# Fitting a helical minibinder to ScpB

A phenylalanine on a short helix of ScpB offered its ring to the binder studied here, with an aspartate and an arginine close by in the sequence. The target was this subunit of the SMC-Scp complex from Candidatus Falkowbacteria, and the binder was a 71-residue miniprotein.

Target sequence: MSQLSSQLEALLLVANKPVSLKELSAAAGVKTAEAEAVLKEMAADYESSERGFRLVAAASNYQLVSAGEHSGLVKDFLKSEVSGELSQPSLEALTIIAYRGPVSKAELERIRGVNCSLIIRNLLLRGLIEEIFDKQKNENYYQVTLDFVRFLGLGSVNELPDYERLHQPEALDVLLAEEEKSC

Starting binder: SIEGLTKEQKKKLGPLKLAQAAIKIFKGEKLKKYYKSVGDEESLKKTEKELEKYRKEFEKWKKFVEELEKE

Predicted complex (target, then binder):
């Protein structure tokens, strides 16, 4: 694996979407012909080595995708994650973070009255929330991801219904006292 | 049913049901992206149909919350 192939792989991995040859070559600081040659070698290597992913190209755009022979496994994994319901405590936490975010772990735990470490980790792993570091307070805060907001067709999180009321301190505190009874 | 709930109980229920529908949309969009990337047209169409259902559910609960907000 050359230095250039390693760099291109990292860029493709972090981009998580098709990236043009021009963008890849510019980011790696090489000519497009050189980047293209390496990308073709990478695509061949991934296939011959039977890696779990492949490099595909269309109209000079490149993307890493899962290997097609594992599509059944990937479908089952994604369906399990997609079909798996959040626990009631996790749903409550997500609701609080959506309406009150950015919120610290300490504030979330104060509102919920319980430790939220596992809930936060689960929501992070699902891509529902993201962590923001506040350098001034030296503290992490949590909010819903841009993807979460965009997938709902919203321009921002403040377009959620009843946002002004539920964004206020104490507005959601009562959710914790009564929600386990409704389901 | 929701008919037996007090106004305050409905105000708590609405945001949670909305979040539940939102999660279904979020998960469905991730599946859609995957099926599109691998060219699985059959699964893509099925997923798109399910997403239409989840978006209607989301709109239902959005209106529910909005109408309670006006009261």
């Amino acid at each position: 694996m050359s230095q250039l192939s390693s760099q291109l792989e990292a860029l493709l991995l972090v981009a998580n979407k098709p990236v043009s040859l021009k963008e890849l070559s510019a980011a790696a600081g090489v000519k497009t012909a050189e980047a293209e040659a390496v990308l073709k070698e990478m695509a061949a290597d991934y296939e011959s080595s039977e890696r779990g992913f492949r490099l595909v190209a269309a109209a000079s755009n490149y993307q890493l995708v899962s290997a097609g022979e594992h599509s059944g496994l990937v479908k089952d994994f994604l369906k399990s994650e997609v079909s798996g319901e959040l626990s009631q405590p996790s749903l409550e936490a997500l609701t609080i973070i959506a309406y009150r975010g950015p919120v610290s772990k300490a504030e979330l735990e104060r509102i919920r009255g319980v430790n939220c470490s596992l809930i936060i980790r689960n929501l992070l792993l699902r891509g529902l929330i993201e962590e923001i570091f506040d350098k001034q307070k030296n503290e992490n805060y949590y909010q819903v991801t841009l993807d979460f907001v965009r997938f709902l067709g919203l321009g921002s999180v403040n377009e959620l219904p009843d946002y002004e009321r539920l964004h206020q301190p104490e507005a959601l505190d009562v959710l914790l006292a009564e929600e386990e009874k409704s389901c | 049913s929701i008919e037996g709930l007090t106004k305050e109980q409905k105000k708590k229920l609405g945001p949670l049901k909305l979040a539940q529908a939102a999660i279904k949309i979020f998960k469905g969009e991730k599946l859609k992206k995957y099926y599109k990337s691998v060219g699985d047209e059959e699964s893509l169409k099925k997923t798109e149909k399910e997403l239409e259902k989840y978006r209607k559910e989301f709109e239902k609960w959005k209106k529910f919350v909005e109408e309670l907000e006006k009261e």

That phenylalanine, Phe151, lay with the target's Phe148 and Leu152 against the binder's long first helix. All structures and outcomes here were computed, and none was confirmed by experiment. Each mutant was made from the running best and compared with it. Swapped residues belong to the binder, and the partners they touch belong to the target.

## 1. I23V + K33E

Ile23 rested against Leu86 and Leu94, and Lys33 hydrogen-bonded to the backbone of the target's Asn16. The pair of swaps was predicted to stabilize the complex and became the running best.

Val23 kept Leu86 and traded Leu94 for Leu128. Glu33 formed a salt bridge with Arg150, while the binder's Lys30 gained Asp147 and Phe151. Better charge matching may have helped, though neither swap was tested alone.

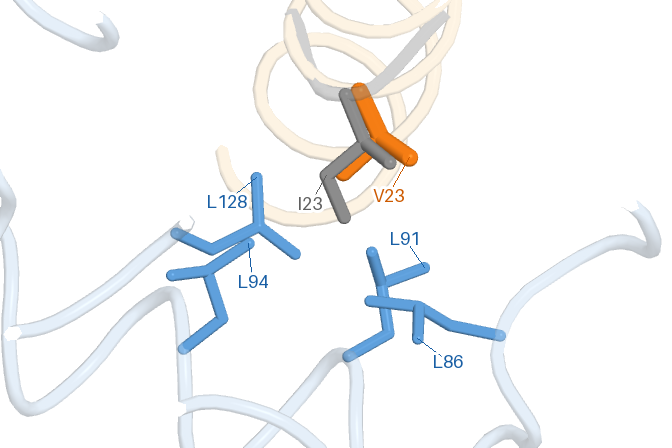
I23V is shown near Leu86, Leu94 and Leu128, with the old side chain gray, the new one orange and target residues blue. Each close-up shows one of several predicted models, with close polar atoms joined by dashes; only those that persist from model to model count as bonds in the text.

## 2. Q20A + V38A

Gln20 leaned on Leu91, and Val38 only grazed the target's Ser66. Predicted binding was essentially unchanged, so the running best stood.

Ala20 still reached Leu91, while Ala38 had no lasting partner. The atoms removed apparently contributed little.

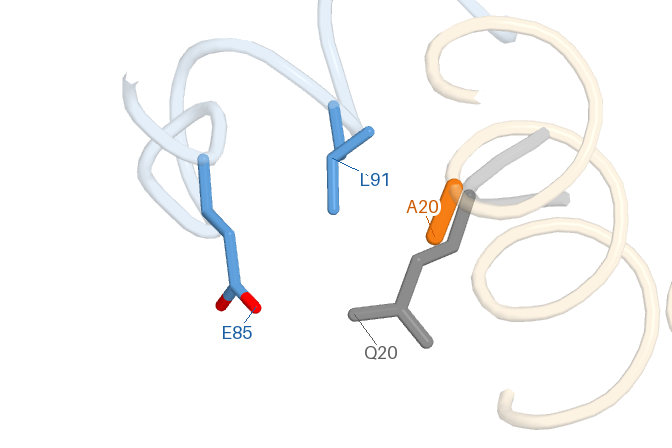
Q20A is shown with the target's Glu85 and Leu91.

## 3. F26M + E33K

Phe26 sat among Gly127, Leu128, Asp147, Phe148 and Phe151, and Glu33 paired with Arg150. This mutant was a poorer predicted binder and was dropped.

Met26 lost Gly127, Lys33 gave up the salt bridge, and the binder's Lys30 left Asp147 and Phe151. A flexible chain may fill this aromatic pocket less well than a ring, but the charge reversal could also explain the result.

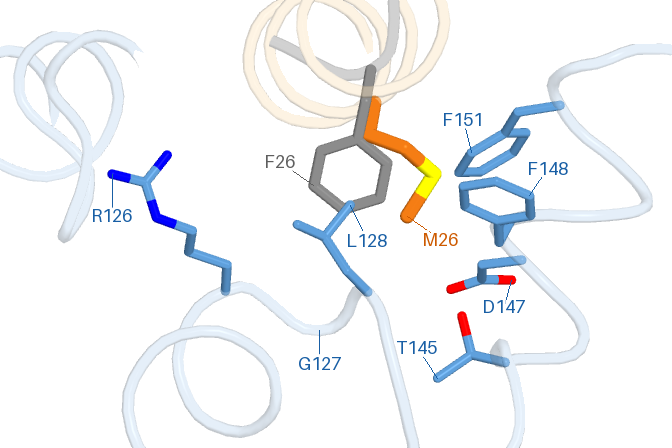
F26M is shown with target residues including Gly127, Leu128, Phe148 and Phe151.

## 4. K11D + F58L

Lys11 brushed Arg165, and Phe58, on the second helix, lay against Leu152. Computed binding went down, and neither swap was kept.

Asp11 made a salt bridge with Arg165, and Leu58 still met Leu152. However, the binder's Ile25 lost Leu152 and its Lys12 lost Glu179. The new ion pair may have been too little to offset looser packing.

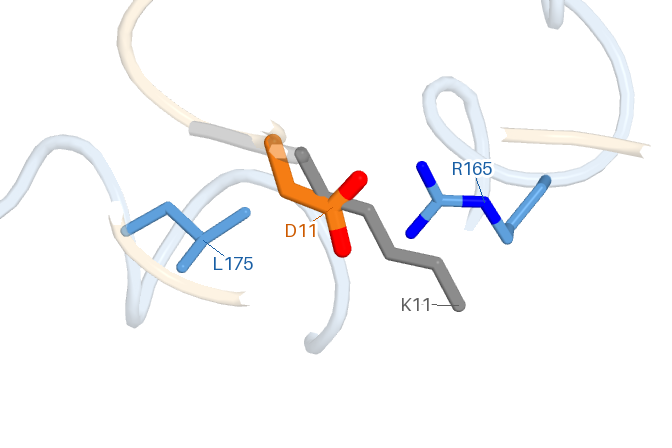
K11D is shown with the target's Arg165 and Leu175.

## 5. P15Y + A19M

Pro15 touched Leu166, and Ala19 touched Leu91. Predicted binding was stronger with the two swaps, which were carried forward.

Tyr15 extended to Tyr99 and Leu175, and Met19 added Leu94, Thr95 and Phe148. The binder's Lys12 shifted to a salt bridge with Glu92 and a hydrogen bond to the Leu176 backbone. The larger side chains probably filled vacant nonpolar space, and removing proline may also have steadied the helix.

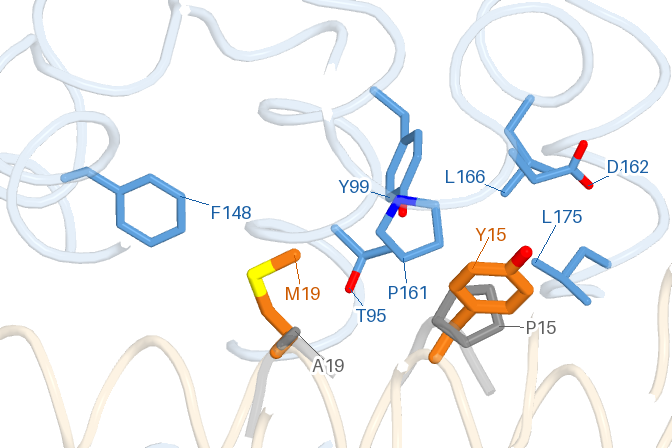
P15Y and A19M are shown with target residues including Thr95, Tyr99, Phe148, Leu166 and Leu175.

## 6. K30Y + V65L

Lys30 paired with Asp147 and lay along Phe151, while the binder's Val65 touched Pro161. These swaps were predicted to destabilize the complex severely and were discarded.

Tyr30 turned to Val82, and Leu65 lost steady hold of the target. The binder's Lys62 also left Pro161. Two separate patches were thus disturbed, and either could have accounted for the cost.

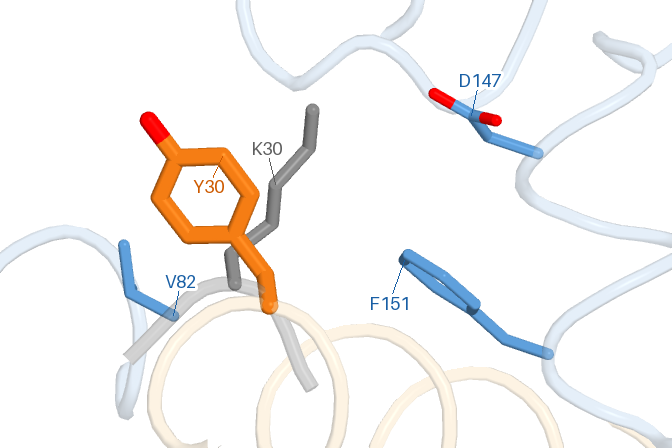
K30Y is shown with the target's Val82, Asp147 and Phe151.

## 7. K12M + E29K

Lys12 formed salt bridges with Glu92 and Glu178 and a hydrogen bond to the Leu176 backbone. Glu29 rested on Phe151. Computed binding fell sharply, and the running best was retained.

Met12 lay against Leu175 and Leu176 but could not replace the amino group's polar bonds, a likely source of the loss. Lys29 still touched Phe151, although a positive charge near Arg150 may have added to the penalty.

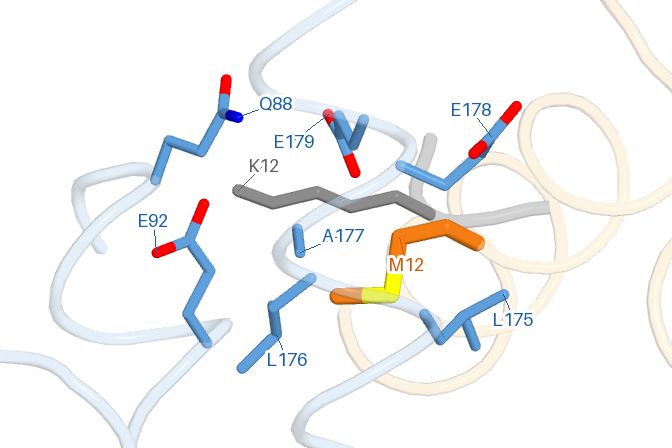
K12M is shown with target residues including Glu92, Leu175, Leu176 and Glu178.

## 8. K27F + E33D

Lys27 hydrogen-bonded to the Ser83 backbone, and Glu33 engaged Arg150 and Phe151. The mutant was neither a better nor a poorer predicted binder and was not adopted.

Phe27 settled against Val82, Arg126 and Leu128, whereas the shorter Asp33 lost the salt bridge and only skimmed Phe151. Gain and loss may have cancelled, or both may have been minor.

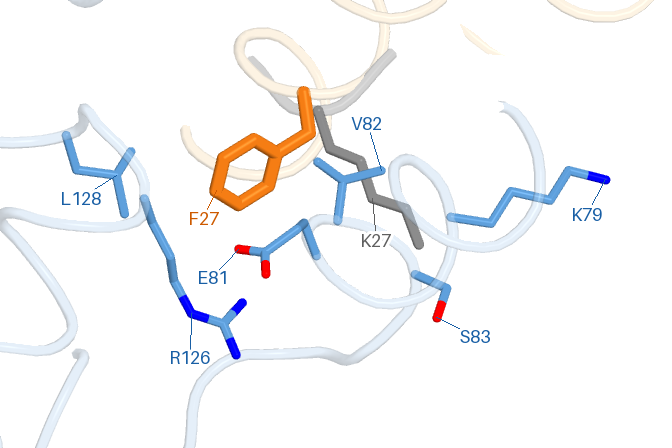
K27F is shown with target residues including Val82, Ser83, Arg126 and Leu128.

## 9. E29D + E33S

Both glutamates touched Phe151, and Glu33 also paired with Arg150. Predicted binding was weaker, so both were left in place.

Asp29 still met the ring, but Ser33 had no consistent partner, and the binder's Lys12 lost its hydrogen bond to Leu176. Reduced coverage around Phe151 was a possible cause, as was aspartate's poor fit to a helix.

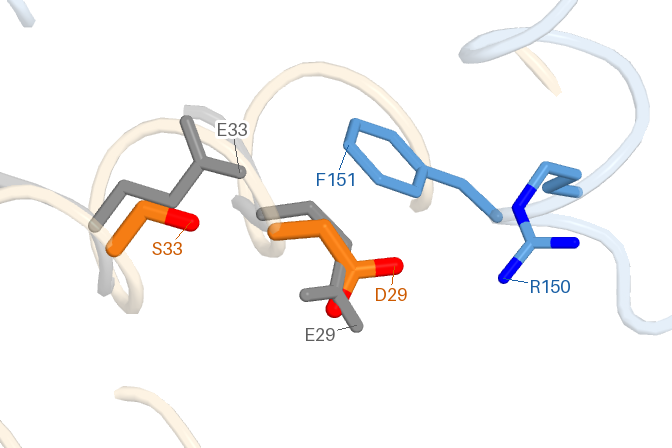
E29D and E33S are shown with the target's Arg150 and Phe151.

## 10. L16N + V23I

Leu16 lay across Gln88, Leu91 and Glu92, and Val23 touched Leu86 and Leu128. The result was a poorer predicted binder, which was set aside.

Asn16 hydrogen-bonded to Gln88 but gave up the packing, and the binder's Lys12 lost its salt bridge to Glu92. Ile23 returned to Leu86 and Leu94. A short polar residue probably covered this helical face less well than leucine, though the reversion at 23 may have contributed.

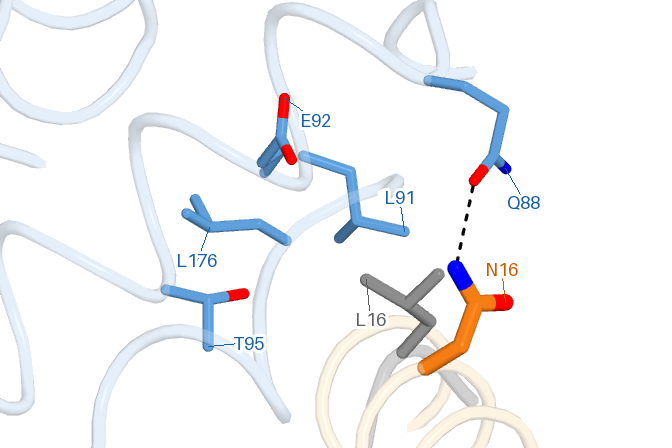
L16N is shown with target residues including Gln88, Leu91 and Glu92.

## 11. L16W + R55Y

Leu16 again started against Gln88, Leu91 and Glu92, while Arg55 hydrogen-bonded to the Phe151 backbone. Predicted binding was much weaker, and the mutant went no further.

Tyr55 preserved the backbone bond. Trp16 kept Gln88 and Leu91 but lost Glu92, and the binder's Lys12 came away from Glu92 and Leu176. The bulky indole may have crowded that arrangement, although a cost at position 55 could not be excluded.

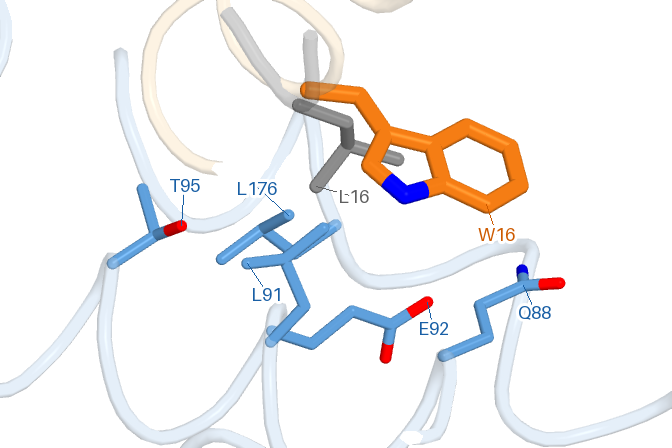
L16W is shown with target residues including Gln88, Leu91, Glu92 and Leu176.

## 12. L16M + E69G

Leu16 had the same partners as before. Glu69 paired with Arg165 but also sat near the like-charged Asp162. Computed binding held level, and the running best stayed.

Met16 retained all of leucine's partners and added Thr95, suggesting that a nonpolar chain of similar size suited the spot. Gly69 withdrew from the interface, shedding an attraction and a repulsion together.

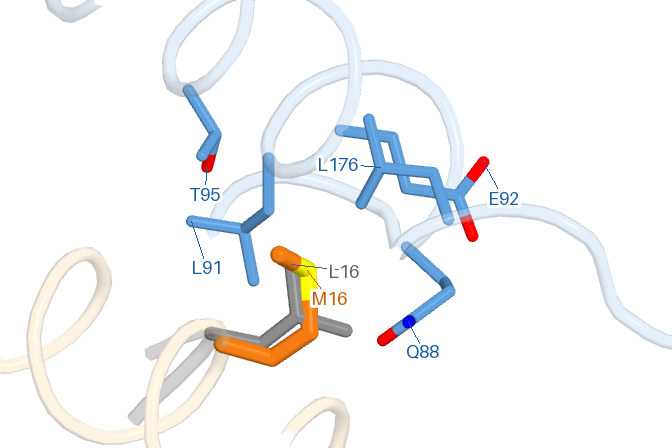
L16M is shown with target residues including Gln88, Leu91, Glu92 and Thr95.

## 13. I25V + E29A

Ile25 touched Leu152, and Glu29 touched Phe151. The swaps had no clear effect on predicted binding and were not retained.

Val25 and Ala29 kept those partners. The contact at position 29 apparently needed only the base of the side chain and not its carboxylate.

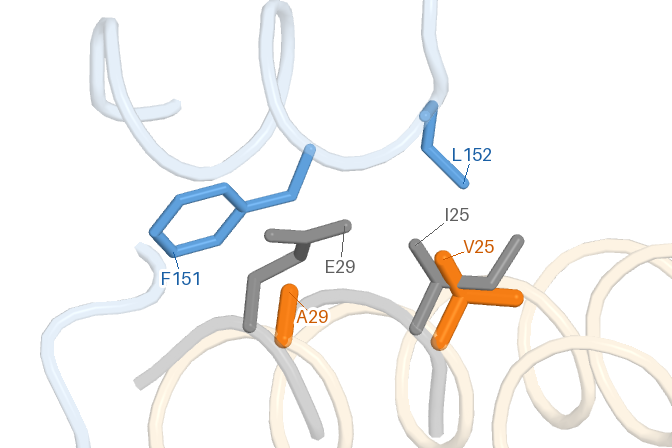
I25V and E29A are shown with the target's Phe151 and Leu152.

## 14. Y34Q + V38N

Tyr34 lay on Val74 and Leu78, and Val38 was at the fringe of the target's Ser66. The complex was predicted to be about as stable as before, leaving the running best unchanged.

Neither Gln34 nor Asn38 made a persistent contact. Since even the ring could be removed, this edge probably carried little of the interface.

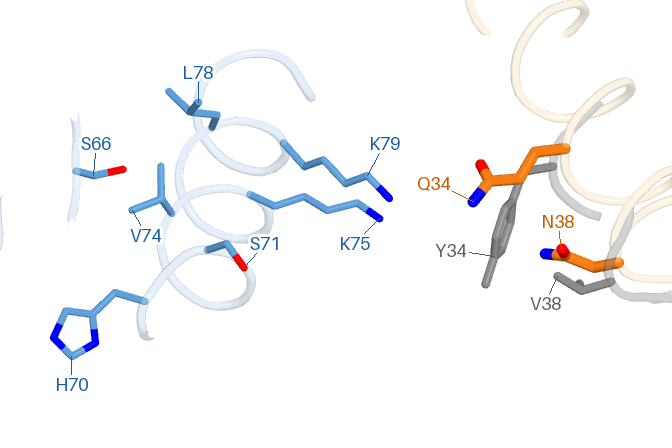
Y34Q and V38N are shown with target residues including Ser66, Val74 and Leu78.

## 15. L16R + Y34F

Leu16 covered Gln88, Leu91 and Glu92, and Tyr34 covered Val74 and Leu78. Computed binding declined, and the pair was rejected.

Phe34 added the target's Ser71 and Lys75. Arg16 kept only Gln88, and the binder's Lys12 lost its polar bonds to Glu92 and Leu176. Given the earlier tolerance at position 34, arginine was the likelier cause.

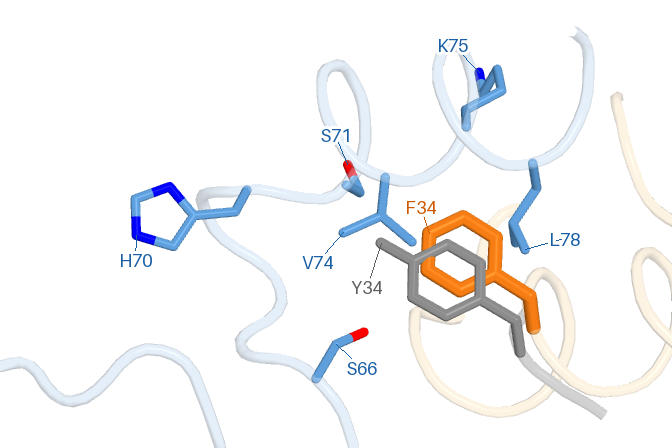
Y34F is shown with target residues including Ser71, Val74, Lys75 and Leu78.

## 16. K11L + Y15L

Lys11 sat near the like-charged Arg165, and Tyr15 touched Tyr99, Leu166 and Leu175. The two leucines gave a better predicted binder, which became the running best.

Leu15 kept Tyr99 and Leu166, while Leu11 and the binder's Lys12 took up Leu175. Nonpolar packing and relief of repulsion plausibly explained the gain. It came even though the binder's Glu33 and Glu69 lost their salt bridges and Lys12 lost its backbone hydrogen bond.

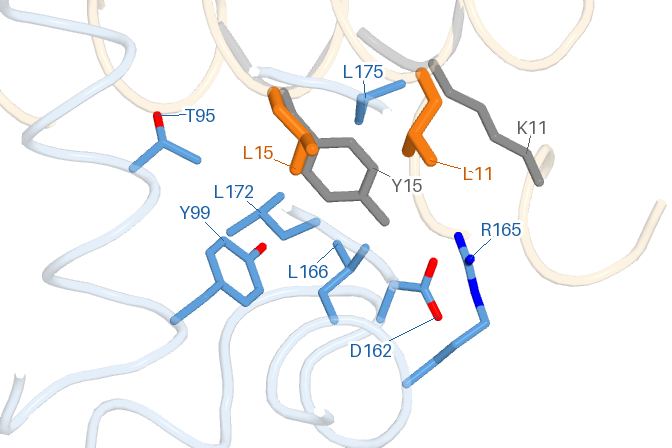
K11L and Y15L are shown with target residues including Tyr99, Arg165, Leu166 and Leu175.

## 17. E8R + K62R

Glu8 made glancing contact with Leu175, and Lys62 rested on Pro161. Predicted binding scarcely moved, and the swaps were not taken up.

Arg8 reached Val174, and Arg62 stayed on Pro161. Neither formed a salt bridge, which may explain the indifference.

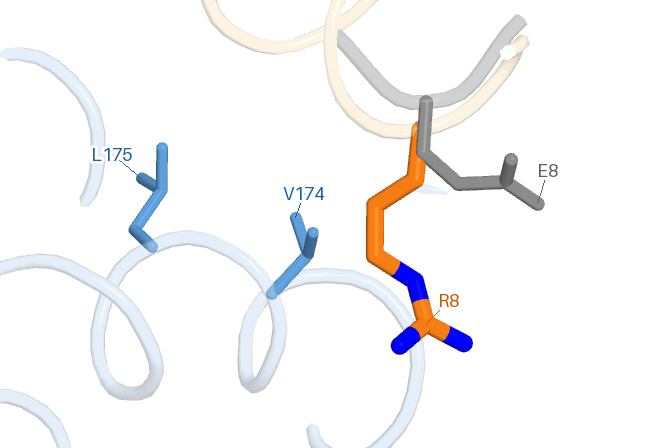
E8R is shown with the target's Val174 and Leu175.

## The resulting design

Mutant 16 was the best overall, differing from the start by K11L + P15L + A19M + I23V + K33E. Its predicted binding was much stronger than the starting binder's, and its interface was modelled with confidence.

Final binder: SIEGLTKEQKLKLGLLKLMQAAVKIFKGEKLKEYYKSVGDEESLKKTEKELEKYRKEFEKWKKFVEELEKE

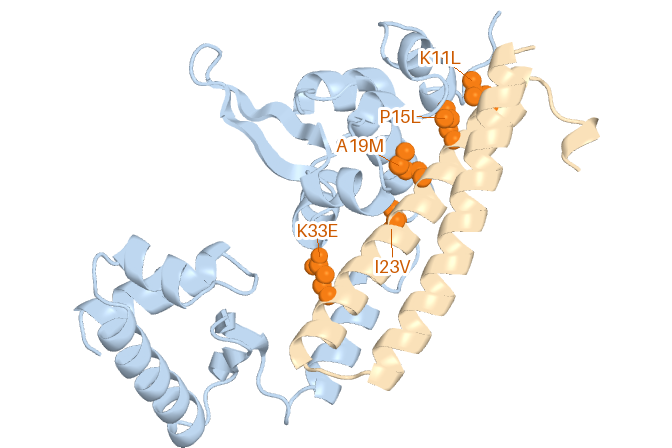
The final complex is shown with the target pale blue, the binder pale orange and side chains that differ from the start as orange spheres.

## What ScpB wants from a binder

The predictions favored a continuous nonpolar face on the binder's first helix. Leu11 and Leu15 covered the target's Leu175, Tyr99 and Leu166, while Met19 reached from Leu91 to Phe148. Val23 met Leu86 and Leu128, and Phe26 lay against Phe148 and Phe151. Position 16 accepted leucine or methionine, whereas mutants with asparagine, tryptophan or arginine there all lost predicted binding, along with the salt bridge from the binder's Lys12 to Glu92.

The predictions also favored keeping that lysine, Lys30 beside the target's Phe151, and the second helix's Phe58 and Val65 against Leu152 and Pro161. Glutamate was a reasonable choice at position 33, although its salt bridge appeared dispensable. Binder positions 20, 34, 38 and 69 tolerated smaller or more polar residues.

Because swaps came in pairs, these assignments remain inferences. The pattern to avoid was trading established packing for a lone polar contact, or adding bulk that displaced a neighbor.